# Design review: a nanobody against Shigella flexneri tRNA-specific adenosine deaminase

The target is the CMP/dCMP-type deaminase domain of tRNA-specific adenosine deaminase from Shigella flexneri.

Target sequence: FSHEYWMRHALTLAKRAWDEREVPVGAVLVHNNRVIGEGWNRPIGRHDPTAHAEIMALRQGGLVMQNYRLIDATLYVTLEPCVMCAGAMIHSRIGRVVFGARDAKTGAAGSL

Starting nanobody, numbered sequentially along the chain: EVQVVESGGGLVQPGGSLRLSCAASGFTEDFDLYVIGWYRQAPGNQHERVAIIMLSGYTDYPDSVKGRFTISRDNAKNTGYLQMNSLKSEDTAVYYCATFNFAGDDPLDDYWGQGTQVTVSS

Structure prediction before any mutation:
């Protein structure tokens, strides 16, 4: 499975965010070529500023793996992650993050 | 409160089929926001995930059951299913359904049923 394969999966989740009137960001967490977490951006609908696609995918991965350390997992996200999500990736010990092309005007990749 | 109940287990001959059901209730969110997994445990072994269906509909199976087991869900009925075909004696185990809250108002949590016995024997 290629990075493009998983990024296409993340784009389908970004569409769910779009349909919910959110900034269209999707994320997929992959370990050993298997999906262990999925997330899409929901901060407006959840009234939760931390409800980013990356955070949801990481939390789901922890439950599916029964482990908060997600060693050797790769997180695919459709836009560049923000500082909050980068911090969550460090705490989760994921091995790699791959993000799609930056949307210089409308991206949800943390403008902090 | 979320409750999960498995059904459909039983005794079957090798080569036979069973369909397990996972009925869930008590959700605060739509059921399509929950991941469903099927796990099994035989005596003396650690539990093994045998199927998972993610929020997008993505499914995954270990090689030991791939091609023989199929997970599905009916969100209108709040029910997950495991179709088990071409059963072997090695598939004898207690089968558990687990649901994982993905993005609800409550903390992320896993909800497990009490299990249903599947026995494959001549």
């Amino acid at each position: 499975f290629s990075h493009e394969y998983w990024m296409r999966h993340a784009l389908t989740l970004a569409k769910r965010a779009w349909d919910e009137r959110e900034v269209p960001v999707g994320a997929v967490l992959v370990h050993n070529n298997r999906v262990i977490g999925e997330g899409w951006n929901r901060p407006i609908g959840r009234h939760d500023p931390t409800a980013h696609a990356e955070i949801m995918a990481l939390r789901q991965g922890g439950l599916v793996m029964q482990n908060y350390r997600l060693i050797d997992a790769t997180l695919y996200v459709t836009l560049e992650p923000c500082v909050m999500c980068a911090g969550a990736m460090i705490h989760s010990r994921i091995g790699r993050v791959v993000f799609g092309a930056r949307d210089a005007k409308t991206g949800a990749a943390g403008s902090l | 409160e979320v409750q999960v109940v498995e059904s459909g287990g039983g005794l079957v001959q090798p080569g036979g089929s069973l369909r397990l059901s996972c009925a869930a209730s008590g959700f605060t969110e739509d059921f399509d926001l929950y991941v469903i997994g099927w796990y099994r445990q035989a005596p003396g072994n650690q539990h093994e995930r045998v199927a998972i269906i993610m929020l997008s509909g993505y499914t995954d199976y270990p090689d030991s059951v791939k091609g023989r087991f199929t997970i599905s869900r009916d969100n209108a009925k709040n029910t997950g299913y495991l179709q088990m075909n071409s059963l072997k004696s090695e598939d004898t185990a207690v089968y558990y359904c687990a649901t994982f809250n993905f993005a609800g108002d409550d903390p992320l949590d896993d909800y497990w049923g009490q299990g249903t016995q599947v026995t494959v024997s001549s």

All structures and binding effects described here are predicted by computation, not measured in a laboratory.

## Binder aromatics and position 29

Trial 1 mutates the binder from E to L at position 29, F to L at position 100 and F to W at position 102. Predicted affinity decreases against the starting design, which remains the reference, meaning the best design so far. Originally, E29 forms a salt bridge with target R46, F100 rests against target L63, and F102 against target M56 and Q60. The mutant cannot be placed reliably, so contacts do not reveal which change is responsible.

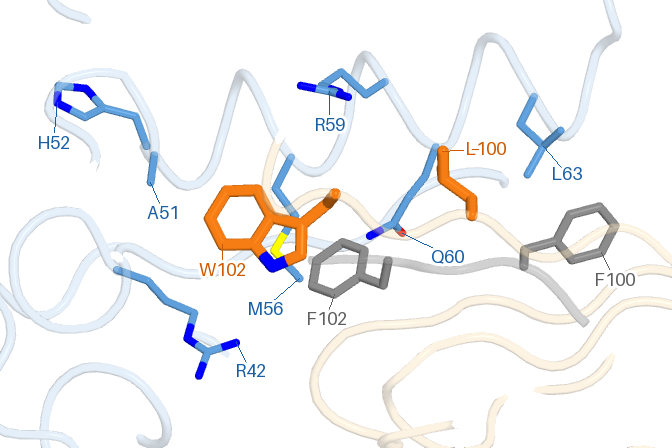
F to L at position 100 and F to W at position 102 near target M56, Q60 and L63, with old side chains gray, new ones orange and target residues blue. These views use one predicted model apiece and draw its polar contacts as dashes; the text counts only contacts that most of the models share.

Trial 2 combines E to Q at position 29, M to F at position 54 and Y to W at position 61. The prediction is about level, so the reference stays. Q29 gives up the salt bridge, while W61 keeps a backbone hydrogen bond to target R34. F54 covers target strand V35 to E38, as methionine does, and also reaches target Q60. Gains and losses across the interface may cancel.

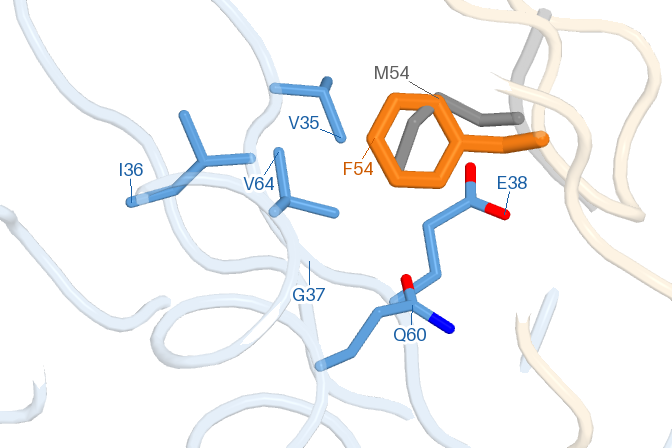
M to F at position 54, beside target V35 to E38, Q60 and V64.

Trial 3 changes Y to L at position 58 and comes out behind in the prediction. The tyrosine lies against target V35, whereas the leucine variant has no dependable binding geometry. A broad ring may suit this strand better than a branched side chain.

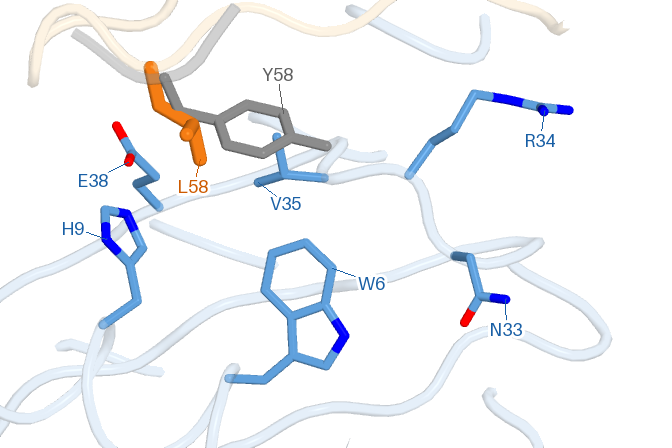
Y to L at position 58, near target W6, H9 and V35.

Trial 4 introduces E to D at position 29, F to K at position 100 and A to F at position 103. Predicted affinity decreases. A103 only grazes target R42 and R46, and the mutant's placement is uncertain. Putting charged lysine against hydrophobic target L63 is a plausible cost, though that mutation is not tested alone.

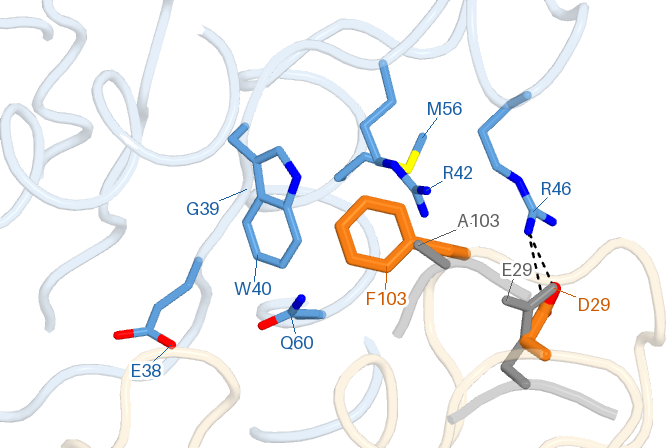
A to F at position 103 and E to D at position 29, with target W40, R42 and R46.

## The acidic end of CDR3

Trial 5 changes D to E at position 110. Predicted affinity increases, and this design becomes the reference. Aspartate hardly reaches target Q66, but glutamate hydrogen-bonds to it and lies against target L63, probably thanks to its extra methylene. Elsewhere, binder R49 gains contact with target V64, and binder D109 forms a salt bridge with target R59.

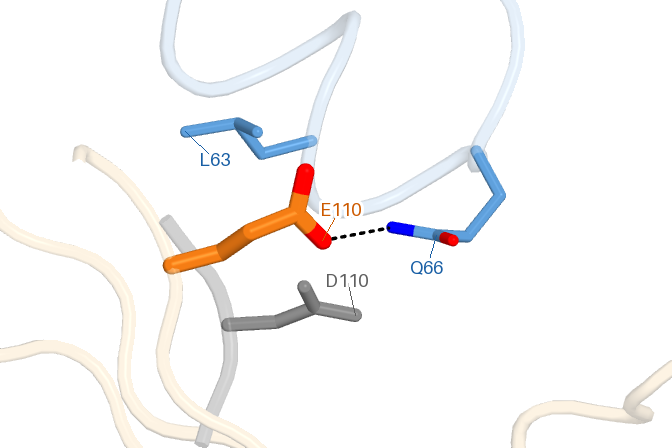
D to E at position 110, beside target L63 and Q66.

Trial 6, D to Y at position 109, leaves predicted affinity essentially unchanged and is not kept. The salt bridge to target R59 gives way to a glancing contact with target L63, while binder S56 gains a hydrogen bond to target H9. Either the bridge contributes little or shifts elsewhere compensate.

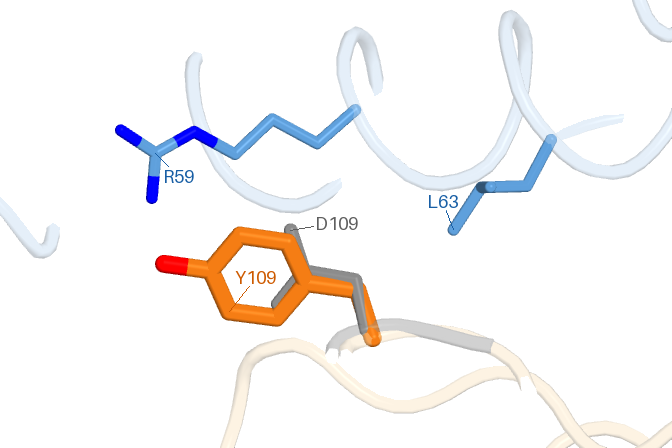
D to Y at position 109, beside target R59 and L63.

## CDR2 at target E38, and the neighboring loops

Trial 7 brings together L to G at position 33, V to I at position 35 and S to T at position 56. The design falls behind in the prediction. G33 loses a faint contact with target R16, binder I35 still meets target Q60, and T56 keeps serine's hydrogen bonds to target E38 while adding packing. However, hydrogen bonds from binder L55 to target E38 and binder R49 to target V64 disappear. Flexible glycine or bulkier isoleucine may unsettle the surrounding loops.

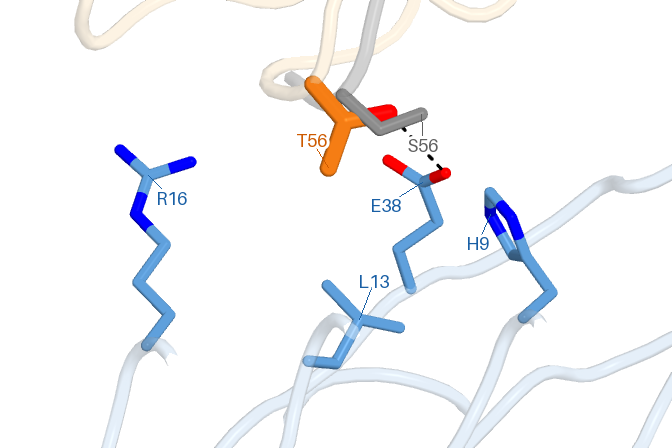
S to T at position 56, with target H9, L13, R16 and E38.

Trial 8 makes E to D at position 29, S to T at position 56 and A to S at position 103. It comes out ahead in the prediction, and all three mutations enter the reference. Position 29 has no stable target contact before or after, and position 103 keeps its backbone hydrogen bond to target R46. Threonine, with its extra methyl group, adds packing against target E38. That is the visible difference, but the trial does not isolate it.

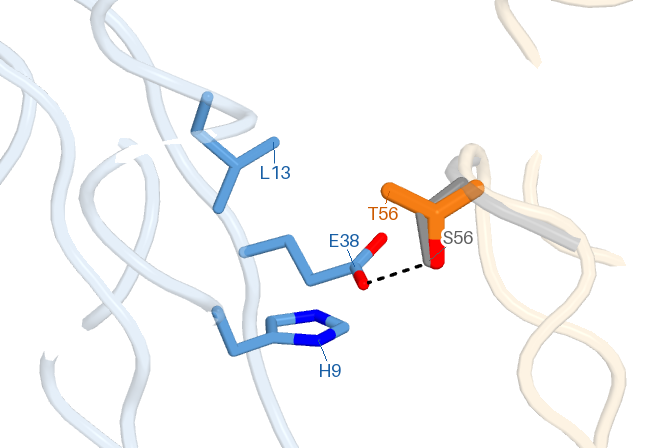
S to T at position 56, near target H9, L13 and E38.

Trial 9 changes T to S at position 56, F to K at position 100 and S to A at position 103. Predicted affinity decreases sharply. In the reference, F100 covers target L63 and V64, while the mutant yields no trustworthy arrangement. Both designs carrying K100 fare poorly, suggesting that this nonpolar patch disfavors a charge, although the two reversions may share the blame.

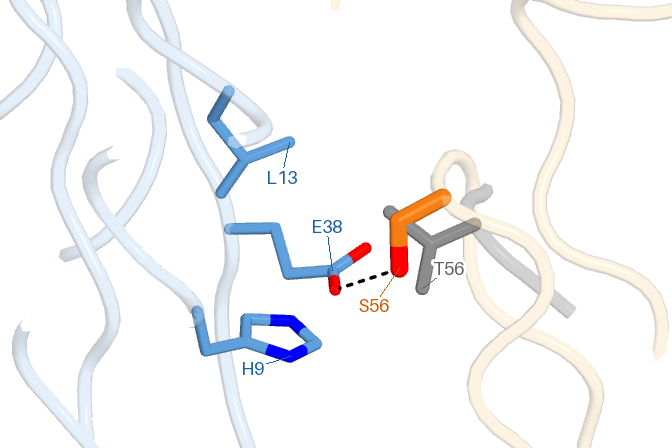
T to S at position 56, near target H9, L13 and E38.

## Packing around the target helix at Q60

In trial 10, F to I at position 102, predicted affinity increases slightly, making this the new reference. Phenylalanine by now only skims target R42, M56 and Q60, whereas isoleucine settles against target M56 and R59. The smaller, branched side chain seems to fit the helix more closely, though binder D109 loses contact with target L63.

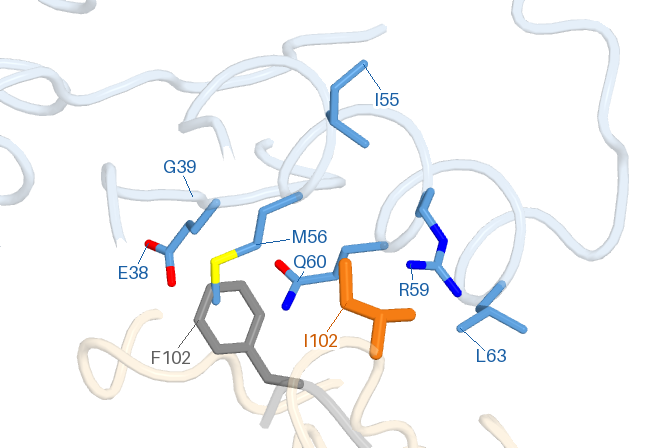
F to I at position 102, beside target M56, R59 and Q60.

Trial 11 changes M to S at position 54, and predicted affinity decreases. Methionine spans target strand V35 to E38 and target helix residues Q60 and V64. Serine offers only a hydrogen bond to target E38. Even with new hydrogen bonds from binder T56 and Y58, polar contacts apparently cannot replace that packing.

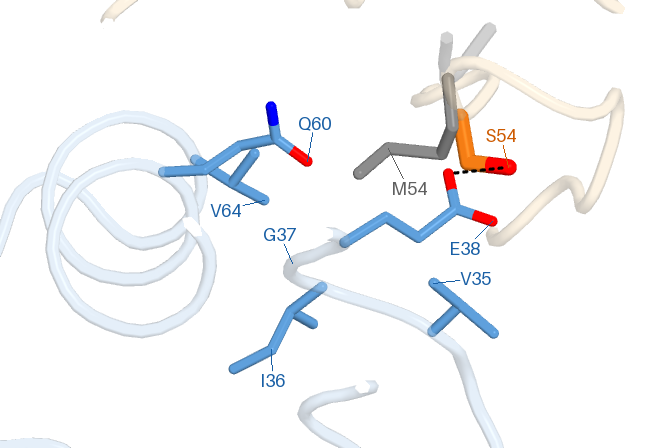
M to S at position 54, with target V35 to E38, Q60 and V64.

Trial 12, V to S at position 35, comes out behind in the prediction. Binder V35 rests against target Q60, and serine hydrogen-bonds to it instead. Binder M54 also loses contact with target G37 and Q60, so the valine may help support the packing around it.

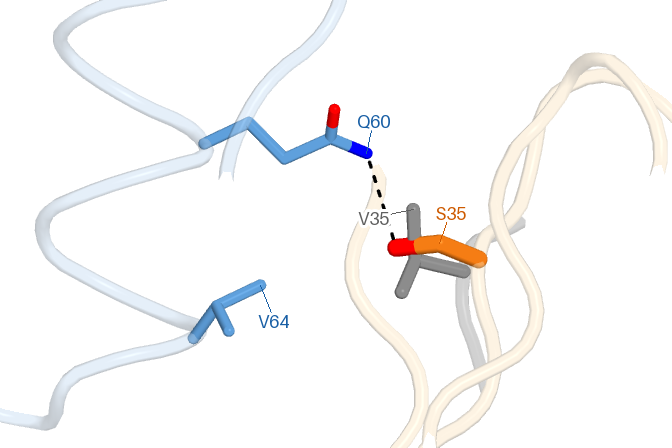
V to S at binder position 35, beside target Q60 and V64.

Trial 13 changes M to Y at position 54. The design lands far behind in the prediction. Methionine fits between the target's strand and helix, but no reliable complex emerges with tyrosine. Since phenylalanine is tolerated in trial 2, albeit alongside other mutations, the likelier problem is burying or accommodating the hydroxyl rather than the ring.

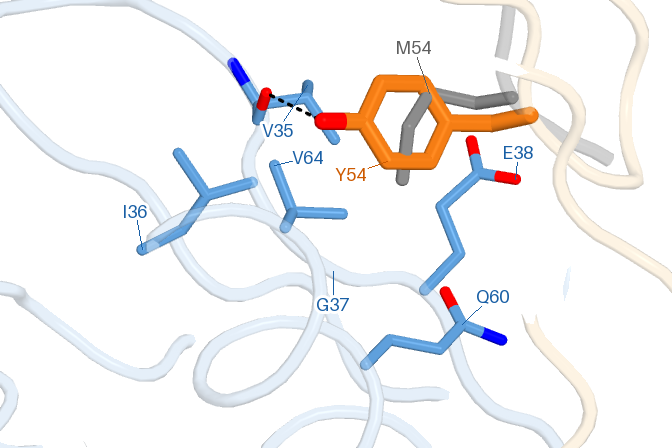
M to Y at position 54, among target V35 to E38, Q60 and V64.

## CDR3 and the target arginines

Trial 14 changes D to E at position 109. Predicted affinity holds about steady, and the reference stands. Either acid pairs with target R59, so the added length seems to offer little. At target R46, binder S103 gains packing while binder D105 loses its salt bridge.

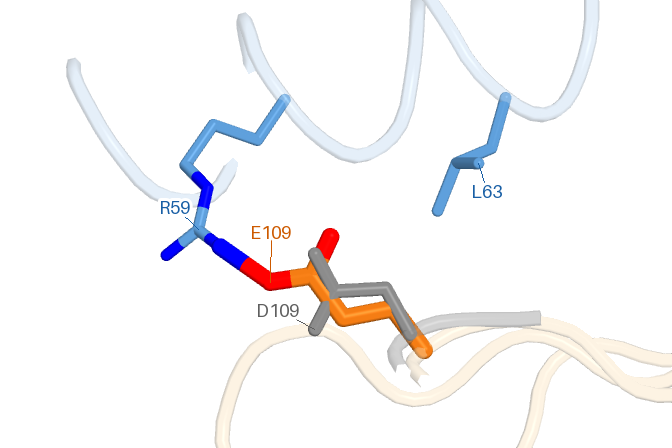
D to E at position 109, near target R59 and L63.

Trial 15, I to A at position 102, is roughly even in the prediction, and isoleucine stays. Alanine retains contact with target R59 but not target M56. A new backbone hydrogen bond between binder F100 and target Q60 may help offset the lost packing.

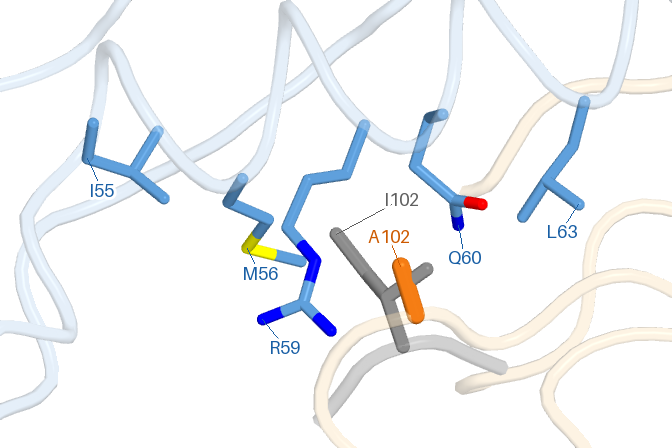
I to A at position 102, with target M56, R59 and Q60.

Trial 16 makes S to F at position 103, with no clear change in predicted affinity, and is not adopted. The backbone keeps its hydrogen bond to target R46 and adds one to target R42, and the ring lies against target W40, R42 and M56. Binder M54 loses contact with target V64, but the contacts do not clearly explain why the additions bring no gain.

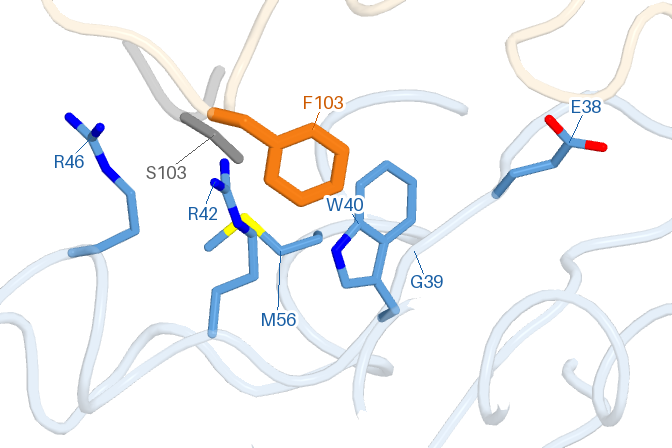
S to F at position 103, among target W40, R42, R46 and M56.

Trial 17 changes S to A at position 103. The prediction is about the same, so serine remains. Alanine's backbone hydrogen-bonds to target R42 as well as R46. Similar results for three side chains suggest that this position works through its backbone. They also suggest that S103 is not the main source of the gain in trial 8.

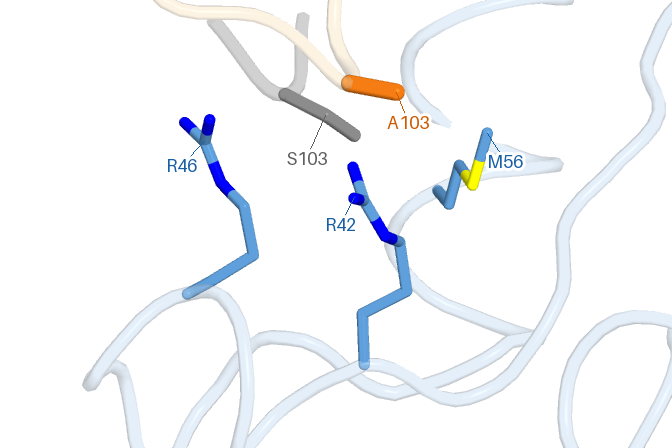
S to A at position 103, near target R42, R46 and M56.

## Around target R34 and L63

Trial 18, D to Q at position 60, makes little difference to predicted affinity and is not carried forward. Glutamine loses the salt bridge to target R34 but still lies against that residue, and it hydrogen-bonds to the backbone of target V35. One polar interaction may substitute for the other.

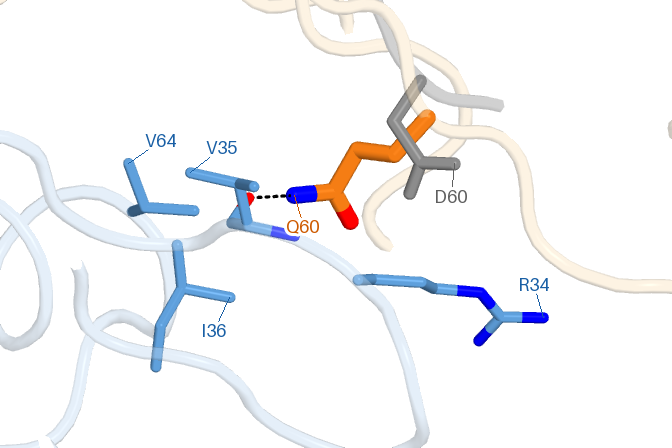
D to Q at position 60, beside target R34 and V35.

Trial 19 changes F to Y at position 100, and predicted affinity decreases steeply. Phenylalanine contacts target L63 and V64, while tyrosine keeps only L63. Target V64 also loses its backbone hydrogen bond with binder Y39 and its packing with binder R49. The added hydroxyl appears to disrupt this closely fitted patch.

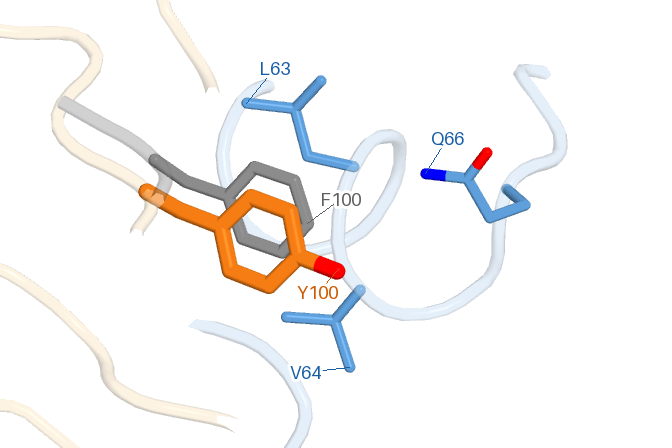
F to Y at position 100, with target L63, V64 and Q66.

## What the target wants across the interface

The best design is the reference from trial 10. It carries E to D at position 29, S to T at position 56, F to I at position 102, A to S at position 103 and D to E at position 110. It comes out far ahead of the start in the prediction, with moderate confidence in the modelled interface.

Final sequence: EVQVVESGGGLVQPGGSLRLSCAASGFTDDFDLYVIGWYRQAPGNQHERVAIIMLTGYTDYPDSVKGRFTISRDNAKNTGYLQMNSLKSEDTAVYYCATFNISGDDPLDEYWGQGTQVTVSS

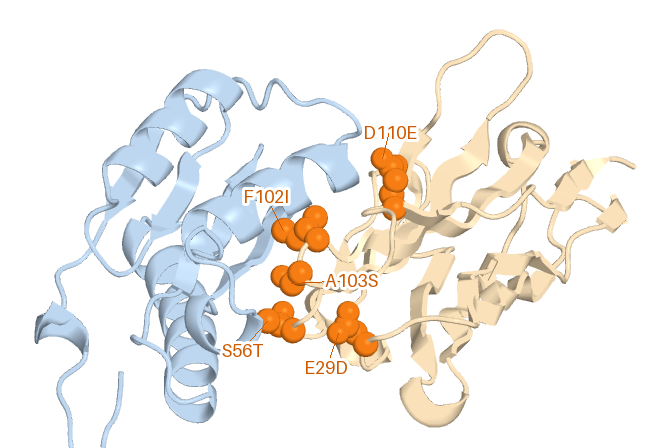
The whole final complex, with the target pale blue, the binder pale orange and side chains that differ from the start as orange spheres.

On the target helix, the predictions favor binder phenylalanine at position 100 against target L63 and V64, flanked by binder framework residues Y39 and R49. They also favor valine at position 35 and glutamate at position 110, which reaches target Q66 and gives the clearest gain from a single mutation. At position 102, isoleucine has a slight edge over phenylalanine, and alanine does about as well as isoleucine.

Along the target strand, the predictions favor a sizeable nonpolar side chain at binder position 54, such as methionine, and tyrosine over leucine at position 58. Threonine at position 56 probably helps by combining hydrogen bonds and packing at target E38, though it is never tested alone. Binder positions 60, 103 and 109 tolerate the single mutations tried, even those that remove a salt bridge.

The changes to avoid, according to the predictions, put polar groups into the packed center: tyrosine and probably lysine at position 100, serine or tyrosine at position 54, and serine at position 35.